Engineer: The target is a nucleotidyl transferase of the AbiEii/AbiGii toxin family, from Bacilli. Its site is mostly helical, with some loop residues, and the binder is an antibody Fv, numbered sequentially along each chain.

Target: MLVYEKIRASCQQIEDYKLVGNKTRARDLYDIYKILTNPKQAHLREAVLAQDNFYILENIFKAKDVPLELMLKLDSKESDLAEDYKTKVIPQITSSETEDFDYIFFYNKDLFEKLFEEYQNYKQEE

Starting binder: VH: QVQLVQSGAEVKKPGASVKVSCKASGYTFTKYAIHWVRQAPGQGLEWMGYIFPYNGSTKYNEKFKGKATMTSDTSASTAYMELSSLRSDDTAVYYCARFDFSTNSGLDYWGQGTTVTVSS VL: DIVMTQSPSTLSASVGDRVTITCKASQSIDLHLAWYQQKPGKAPKLLISDITNRASGVPSRFSGSGSGTEFTLTISSLQPDDFATYFCQQGGLQIVTFGQGTKLEIK

A model of the two together, with the target as the first chain:
């Protein structure tokens, strides 16, 4: 699932990967926002949060050795992501596609937290 | 039981300042932005800006930059909007309203409004 | 700045009528269009967010539609409680702008 890849990538930049450099990528958050708020694809947010798909979520995070707990840590990168959005993302999209960073960031923050909560429920049923 | 309760009506002279309060209850104050909207007598709605208590970010309508100052006190669950250098054409009802960025909720709950009258 | 222009400015109608209010944007906008109802002496009330999404407690006779630069609010069967002023609002391009309002009056 492409959305899970982008969630994992967003979490991966939170982990202490200083050997990868100081790479901060707001583009994945923008993409998640645009994909999941598209009214023609309203069912996708429900699918992302569905426990039936969590084996895919686990495999995606495990493949890159990224802890799922990082979904709760997005705030630690808020300032870096805001700067990356302004300097790297906004110049690459049209003005009609531009969204305020607060829309992008806080939509993803809510999504990541809800996804992790649902994942915890899924693990407790095992 | 979400409520936004605004401070009472104010009568001011030109050149004075006014600070309107908006006390929130029934929800997590820091989760929602507070927008300020004014309405002059017999006129439509005019957006002034917002403050987001979560991180303190603000955005102002260009018309009100340097004139309006939006702040919040998270411990009191209260947002404030201050207007300086008042003129007679600042006479209006001033509303606060909340907005959830995470759901794009629209301005779903509004304060009752605060009438500010500026006259000599 | 995006200018939101409503039409008509005033609309006279009878209970049971189907009414349509139009909001035109000066440039194409995305999903952040909302509709509000306001009665004299009261704060505005949210009816519709994101073009089509009815707010909690809003009767199903209220519906929104549109895309690009042209948006509509429809009331399928007008009730006595619906005589009010209606505002559209856009907020998706970093600045919030309201339409000038449409006053819906009893005929």

Analyst: All structures and outcomes here are computed rather than measured. Each variant is made from, and compared with, the best design so far, called the template.

Engineer: What would you anticipate from heavy-chain Tyr54Phe?

Analyst: A large predicted decline. Tyr54 hydrogen-bonds to target Asp75 and rests against Phe106, while the variant has no reliable pose. Phenylalanine lacks only the hydroxyl, so that hydrogen bond probably matters.

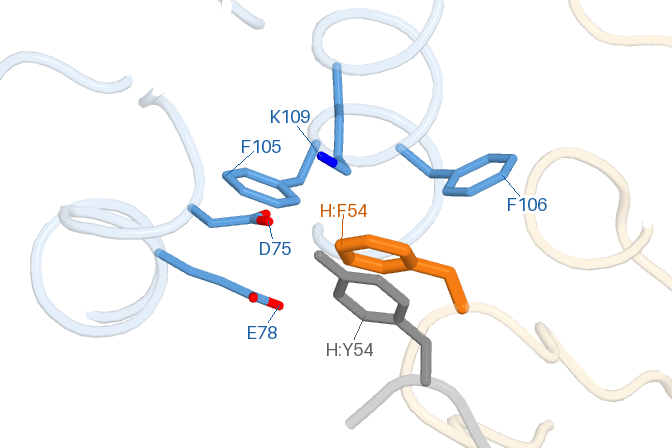
Heavy-chain Tyr54Phe near target Asp75 and Phe106, with the old side chain gray, the new one orange and target residues blue. Each close-up shows one of several predicted models, with close polar atoms joined by dashes; the text counts only contacts that most of the models share.

Engineer: Does heavy-chain Ser57Asn/Phe101Tyr with light-chain His32Leu bind more tightly than the template?

Analyst: No, less tightly, by prediction. In the template, Ser57 hydrogen-bonds to target Asp102, Phe101 lies against Asp102 and Tyr103, and His32 bonds to Tyr33 while touching Tyr103. The variant cannot be placed confidently, and no single mutation can be blamed.

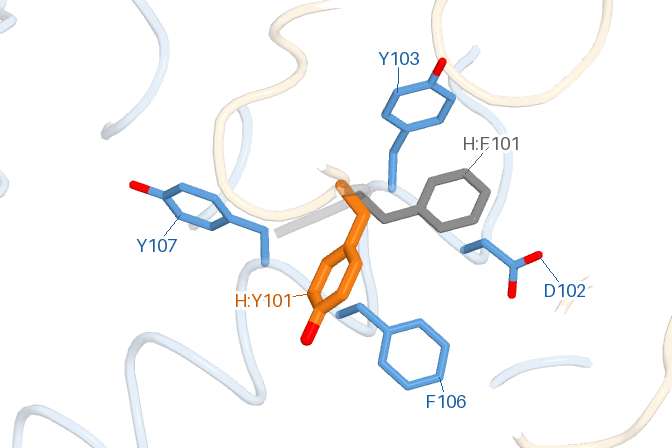
Heavy-chain Phe101Tyr, overlaid on the template's pose, near target Asp102 and Tyr103.

Engineer: Identify the impact of light-chain Asp30His.

Analyst: Predicted binding strength decreases. Asp30 forms a salt bridge with target Lys34, which histidine cannot replace. That may explain the decline, though the new pose is uncertain.

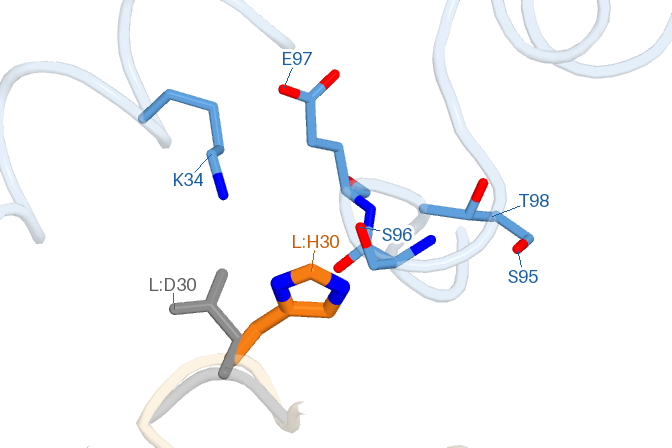
Light-chain Asp30His, overlaid on the template's pose, near target Lys34.

Engineer: Does heavy-chain Phe52Asn with light-chain Gln94Gly improve binding, or is it a liability?

Analyst: It improves predicted binding and becomes the template. Phe52 leans on target Asp102 and Phe106, whereas Asn52 hydrogen-bonds to Asp102, plausibly suiting that carboxylate better. Light-chain position 94 only grazes the target loop around Asp100, before and after. Neither mutation's share is isolated.

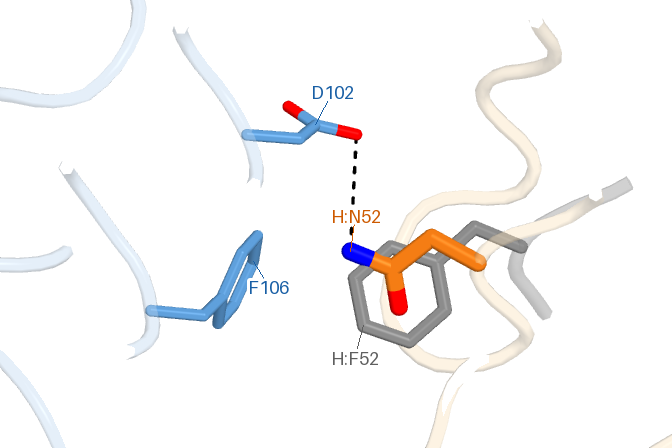
Heavy-chain Phe52Asn beside target Asp102 and Phe106.

Engineer: Compared with the template, has heavy-chain Tyr50Asn/Tyr54Ile/Lys59Arg improved binding?

Analyst: No, computed binding declines sharply, with no dependable pose. In the template, Tyr50 hydrogen-bonds to target Asp100 and touches Tyr103, Tyr54 bonds to Asp75 and touches Phe106 and Lys109, and Lys59 brushes Asp100. Losing both tyrosines probably costs polar contacts and packing together.

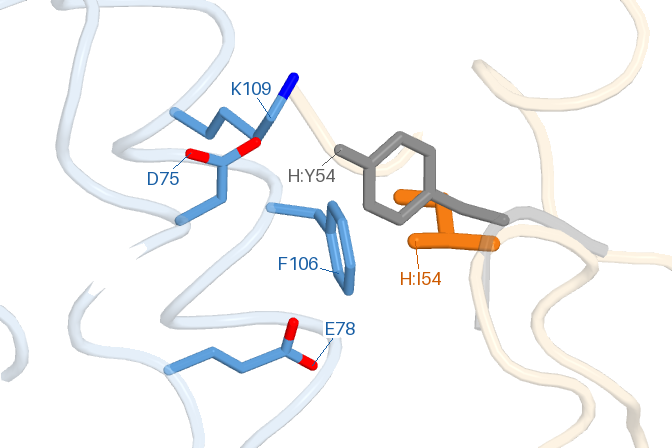
Heavy-chain Tyr54Ile, overlaid on the template's pose, near target Asp75, Phe106 and Lys109.

Engineer: Claim: light-chain Gly94Trp binds better than the template. Agree or disagree?

Analyst: Disagree; it is predicted to bind far worse. Gly94 skims target Glu99 and Asp100. Tryptophan may be too bulky beside that loop, but no trustworthy pose is available to show it.

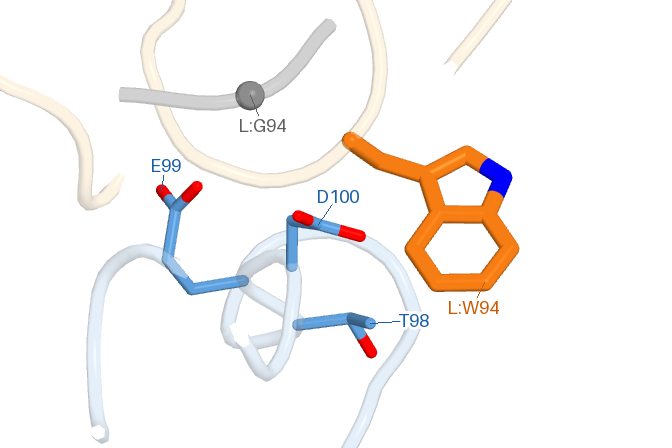
Light-chain Gly94Trp, overlaid on the template's pose, near target Glu99 and Asp100.

Engineer: What would you expect from heavy-chain Ala33Trp/Asn104Val with light-chain Leu93Asn?

Analyst: A predicted improvement, and all three mutations carry forward. Ala33 makes no lasting contact, while Trp33 covers target Asp102, Tyr103 and Phe106. Heavy-chain position 104 stays against target Thr37, trading a hydrogen bond to Tyr33 for a backbone one to Tyr103. Light-chain Asn93 turns a faint touch on target Glu99 into a backbone hydrogen bond. Together these seem to outweigh the hydrogen bonds lost by heavy-chain Tyr50 and Asn52.

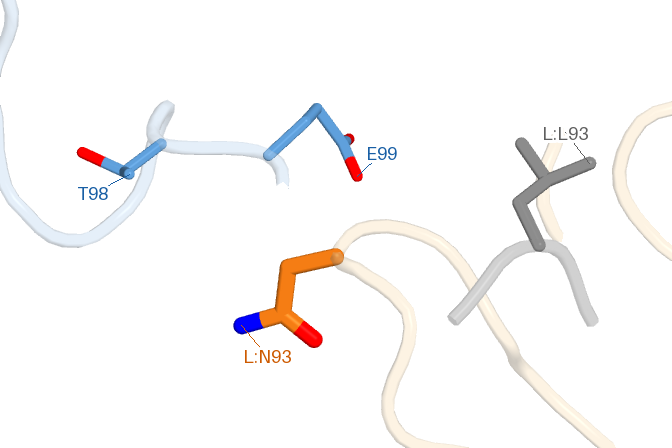
Light-chain Leu93Asn near target Thr98 and Glu99, with the old binder overlaid on the new pose.

Engineer: Does heavy-chain Asn52Ser with light-chain Gln27Tyr bind more tightly?

Analyst: No, about as tightly in the prediction, so the template stays. Asn52 now rests on target Phe106, which serine only brushes. Light-chain position 27 has no stable contact either way.

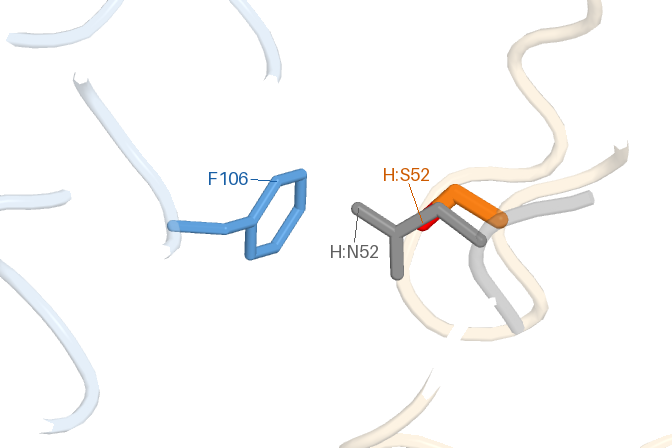
Heavy-chain Asn52Ser beside target Phe106.

Engineer: How does heavy-chain Ser102Val affect binding strength?

Analyst: Predicted strength increases, making this the template. Serine hardly reaches target Arg45, Asp110 and Lys114. Valine nestles against Arg45, Tyr107, Asp110 and Leu111, with backbone hydrogen bonds to Arg45 and Asp110. Its branched, nonpolar side chain probably seats the loop better, and heavy-chain Thr103 also gains a hydrogen bond to target Lys114.

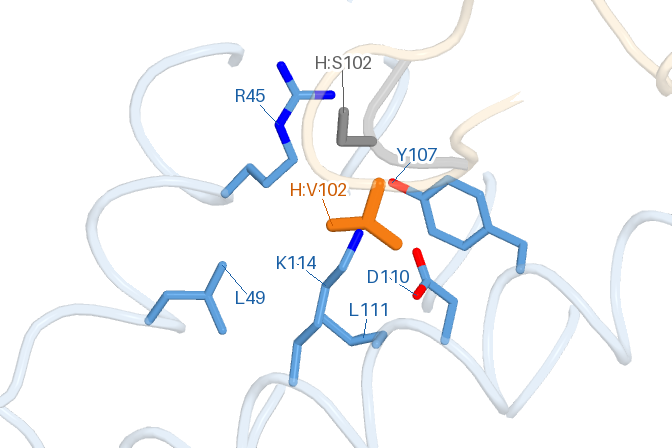
Heavy-chain Ser102Val among target Arg45, Tyr107, Asp110 and Leu111.

Engineer: Is heavy-chain Asn55Leu with light-chain His32Phe an improvement or a liability?

Analyst: A major predicted liability. His32 hydrogen-bonds to target Tyr103 and touches Tyr33 and Thr37, whereas phenylalanine holds no steady contact. The binder adopts a different pose, with heavy-chain position 55 moving from the edge of target Glu78 and Phe106 onto Leu72 and Glu113. Histidine's polar ring may matter, but either mutation could be responsible.

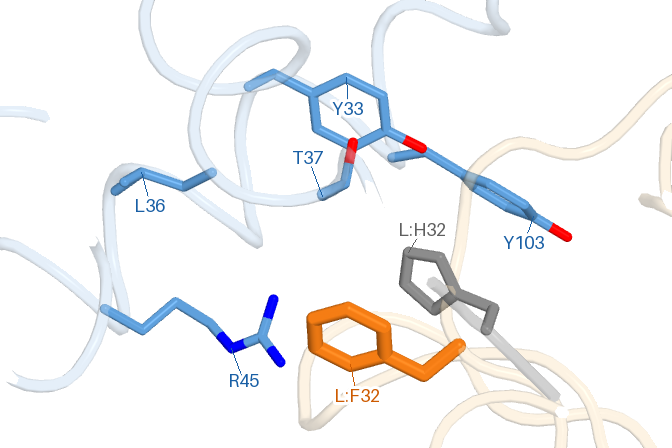
Light-chain His32Phe near target Tyr33, Thr37 and Tyr103.

Engineer: Against the template, is binding improved by heavy-chain Tyr32Lys/Thr103His/Ser105Thr?

Analyst: No, modelled binding declines. Tyr32 grazes target Lys114; lysine there gains a salt bridge to Asp110 but sits near Lys114's like charge. His103 merely rests on target Lys114, losing threonine's hydrogen bond, and position 105 still skims target Arg45. Repulsion and the lost bond may outweigh the bridge.

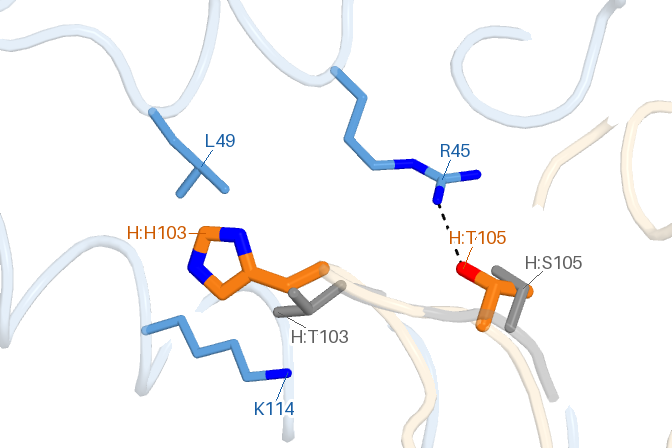
Heavy-chain Thr103His/Ser105Thr near target Arg45 and Lys114.

Engineer: Claim: heavy-chain Phe101Tyr alone makes a better binder. Agree or disagree?

Analyst: Disagree; predicted binding is far worse. Phe101 contacts target Tyr103, Phe106, Tyr107 and Asp110, while tyrosine keeps only Tyr103 and Tyr107. Heavy-chain Val102 and Thr103 each lose a hydrogen bond too, suggesting that the added hydroxyl unsettles the loop.

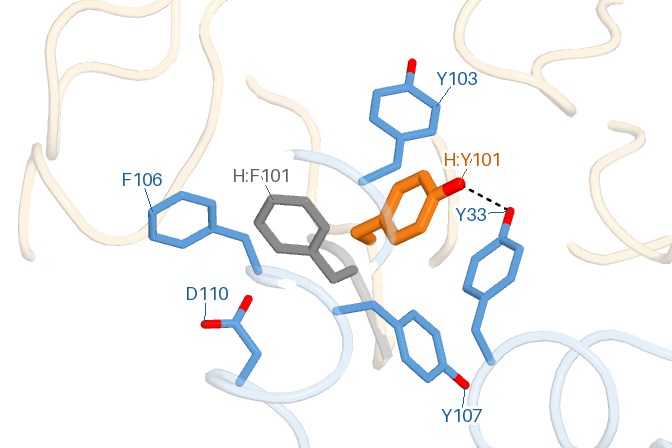
Heavy-chain Phe101Tyr among target Tyr103, Phe106, Tyr107 and Asp110.

Engineer: What do you anticipate for heavy-chain Trp33Ser with light-chain Leu31Phe/Asn93Arg?

Analyst: A steep predicted decline, without a reliable pose. In the template, Trp33 covers target Asp102, Tyr103 and Phe106, Leu31 meets target Thr37 and Pro39, and Asn93 hydrogen-bonds to the backbone of target Asp100. Disturbing any of these patches could contribute.

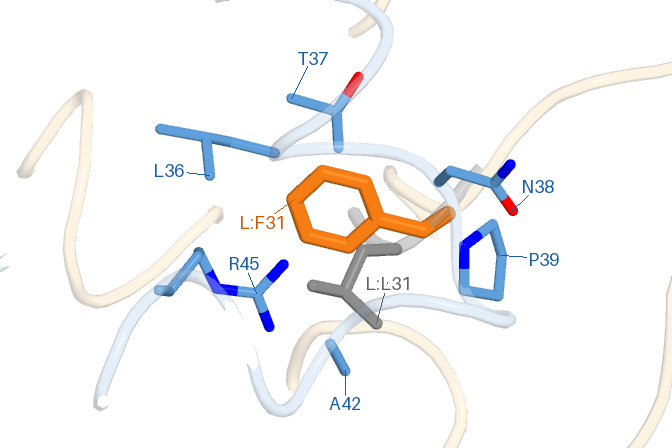
Light-chain Leu31Phe near target Thr37 and Pro39.

Engineer: Does heavy-chain Ser57Lys/Phe101Leu with light-chain Leu31Phe bind more tightly?

Analyst: No, it is expected to bind much less tightly. Where Ser57 brushes target Asp102, lysine forms salt bridges with Glu78 and Asp102. Light-chain Phe31 adds target Asn38 but lacks leucine's backbone bond to Thr37, and heavy-chain Leu101 loses target Asp110. The pose shifts, and the new salt bridges apparently cannot compensate for the altered fit.

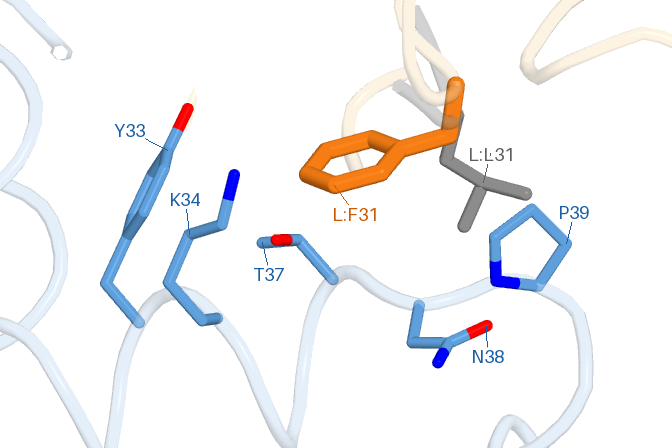
Light-chain Leu31Phe near target Thr37, Asn38 and Pro39, with the old binder overlaid on the new pose.

Engineer: Identify the impact of heavy-chain Asn52Leu.

Analyst: Computed binding strength decreases greatly. Both residues lie against target Phe106, so the local contact doesn't explain it. Heavy-chain Trp33, Phe99 and Phe101 each lose a contact, hinting that leucine disturbs the surrounding packing.

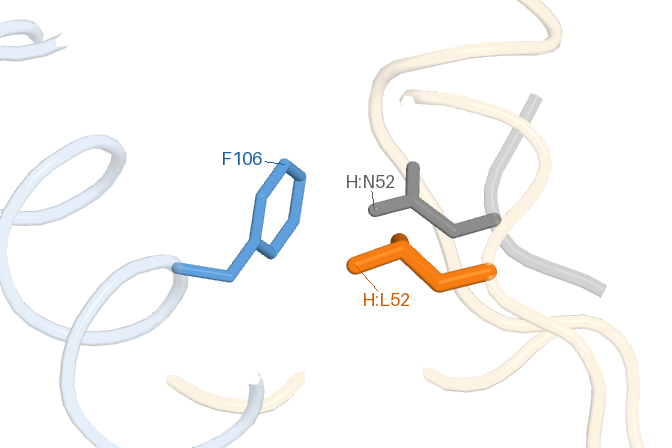
Heavy-chain Asn52Leu beside target Phe106.

Engineer: Does heavy-chain Trp33Ala with light-chain Gly91Asn help, or is it a liability?

Analyst: It's a large predicted liability. Alanine gives up tryptophan's contacts with target Asp102, Tyr103 and Phe106. Light-chain position 91 still only grazes target Tyr103, while light-chain His32 loses its hydrogen bond there. The missing indole is a plausible cause, though not an isolated one.

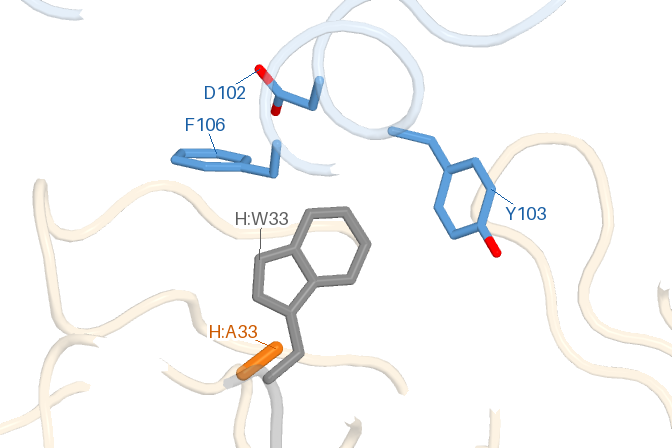
Heavy-chain Trp33Ala near target Asp102, Tyr103 and Phe106.

Engineer: Which design is best overall?

Analyst: The one carrying heavy-chain Ala33Trp/Phe52Asn/Ser102Val/Asn104Val and light-chain Leu93Asn/Gln94Gly. It is predicted to bind far better than the start, with a confidently modelled interface.

Final binder: VH: QVQLVQSGAEVKKPGASVKVSCKASGYTFTKYWIHWVRQAPGQGLEWMGYINPYNGSTKYNEKFKGKATMTSDTSASTAYMELSSLRSDDTAVYYCARFDFVTVSGLDYWGQGTTVTVSS VL: DIVMTQSPSTLSASVGDRVTITCKASQSIDLHLAWYQQKPGKAPKLLISDITNRASGVPSRFSGSGSGTEFTLTISSLQPDDFATYFCQQGGNGIVTFGQGTKLEIK

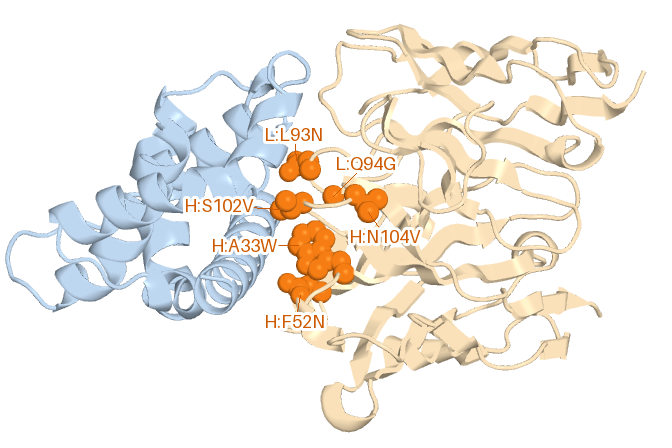
The final complex, with the target pale blue, the binder pale orange and side chains that differ from the start as orange spheres.

Engineer: What does this target want from a binder?

Analyst: The predictions favor close packing on the target helix bearing Tyr103, Phe106 and Tyr107. Single mutations support four heavy-chain choices: phenylalanine over tyrosine at 101, valine over serine at 102, tyrosine at 54 for its bond to target Asp75, and asparagine over leucine at 52, where small polar residues seem to fit.

Combined mutations suggest, less firmly, a broad tryptophan at heavy-chain 33 and hydrogen-bonding side chains at heavy-chain Thr103 and light-chain His32 and Asn93. On the light chain, the predictions also favor keeping Asp30, and perhaps Leu31, beside target Thr37.

They disfavor tryptophan's bulk at light-chain 94, large nonpolar residues at heavy-chain 52, and salt bridges gained at the expense of existing packing and hydrogen bonds.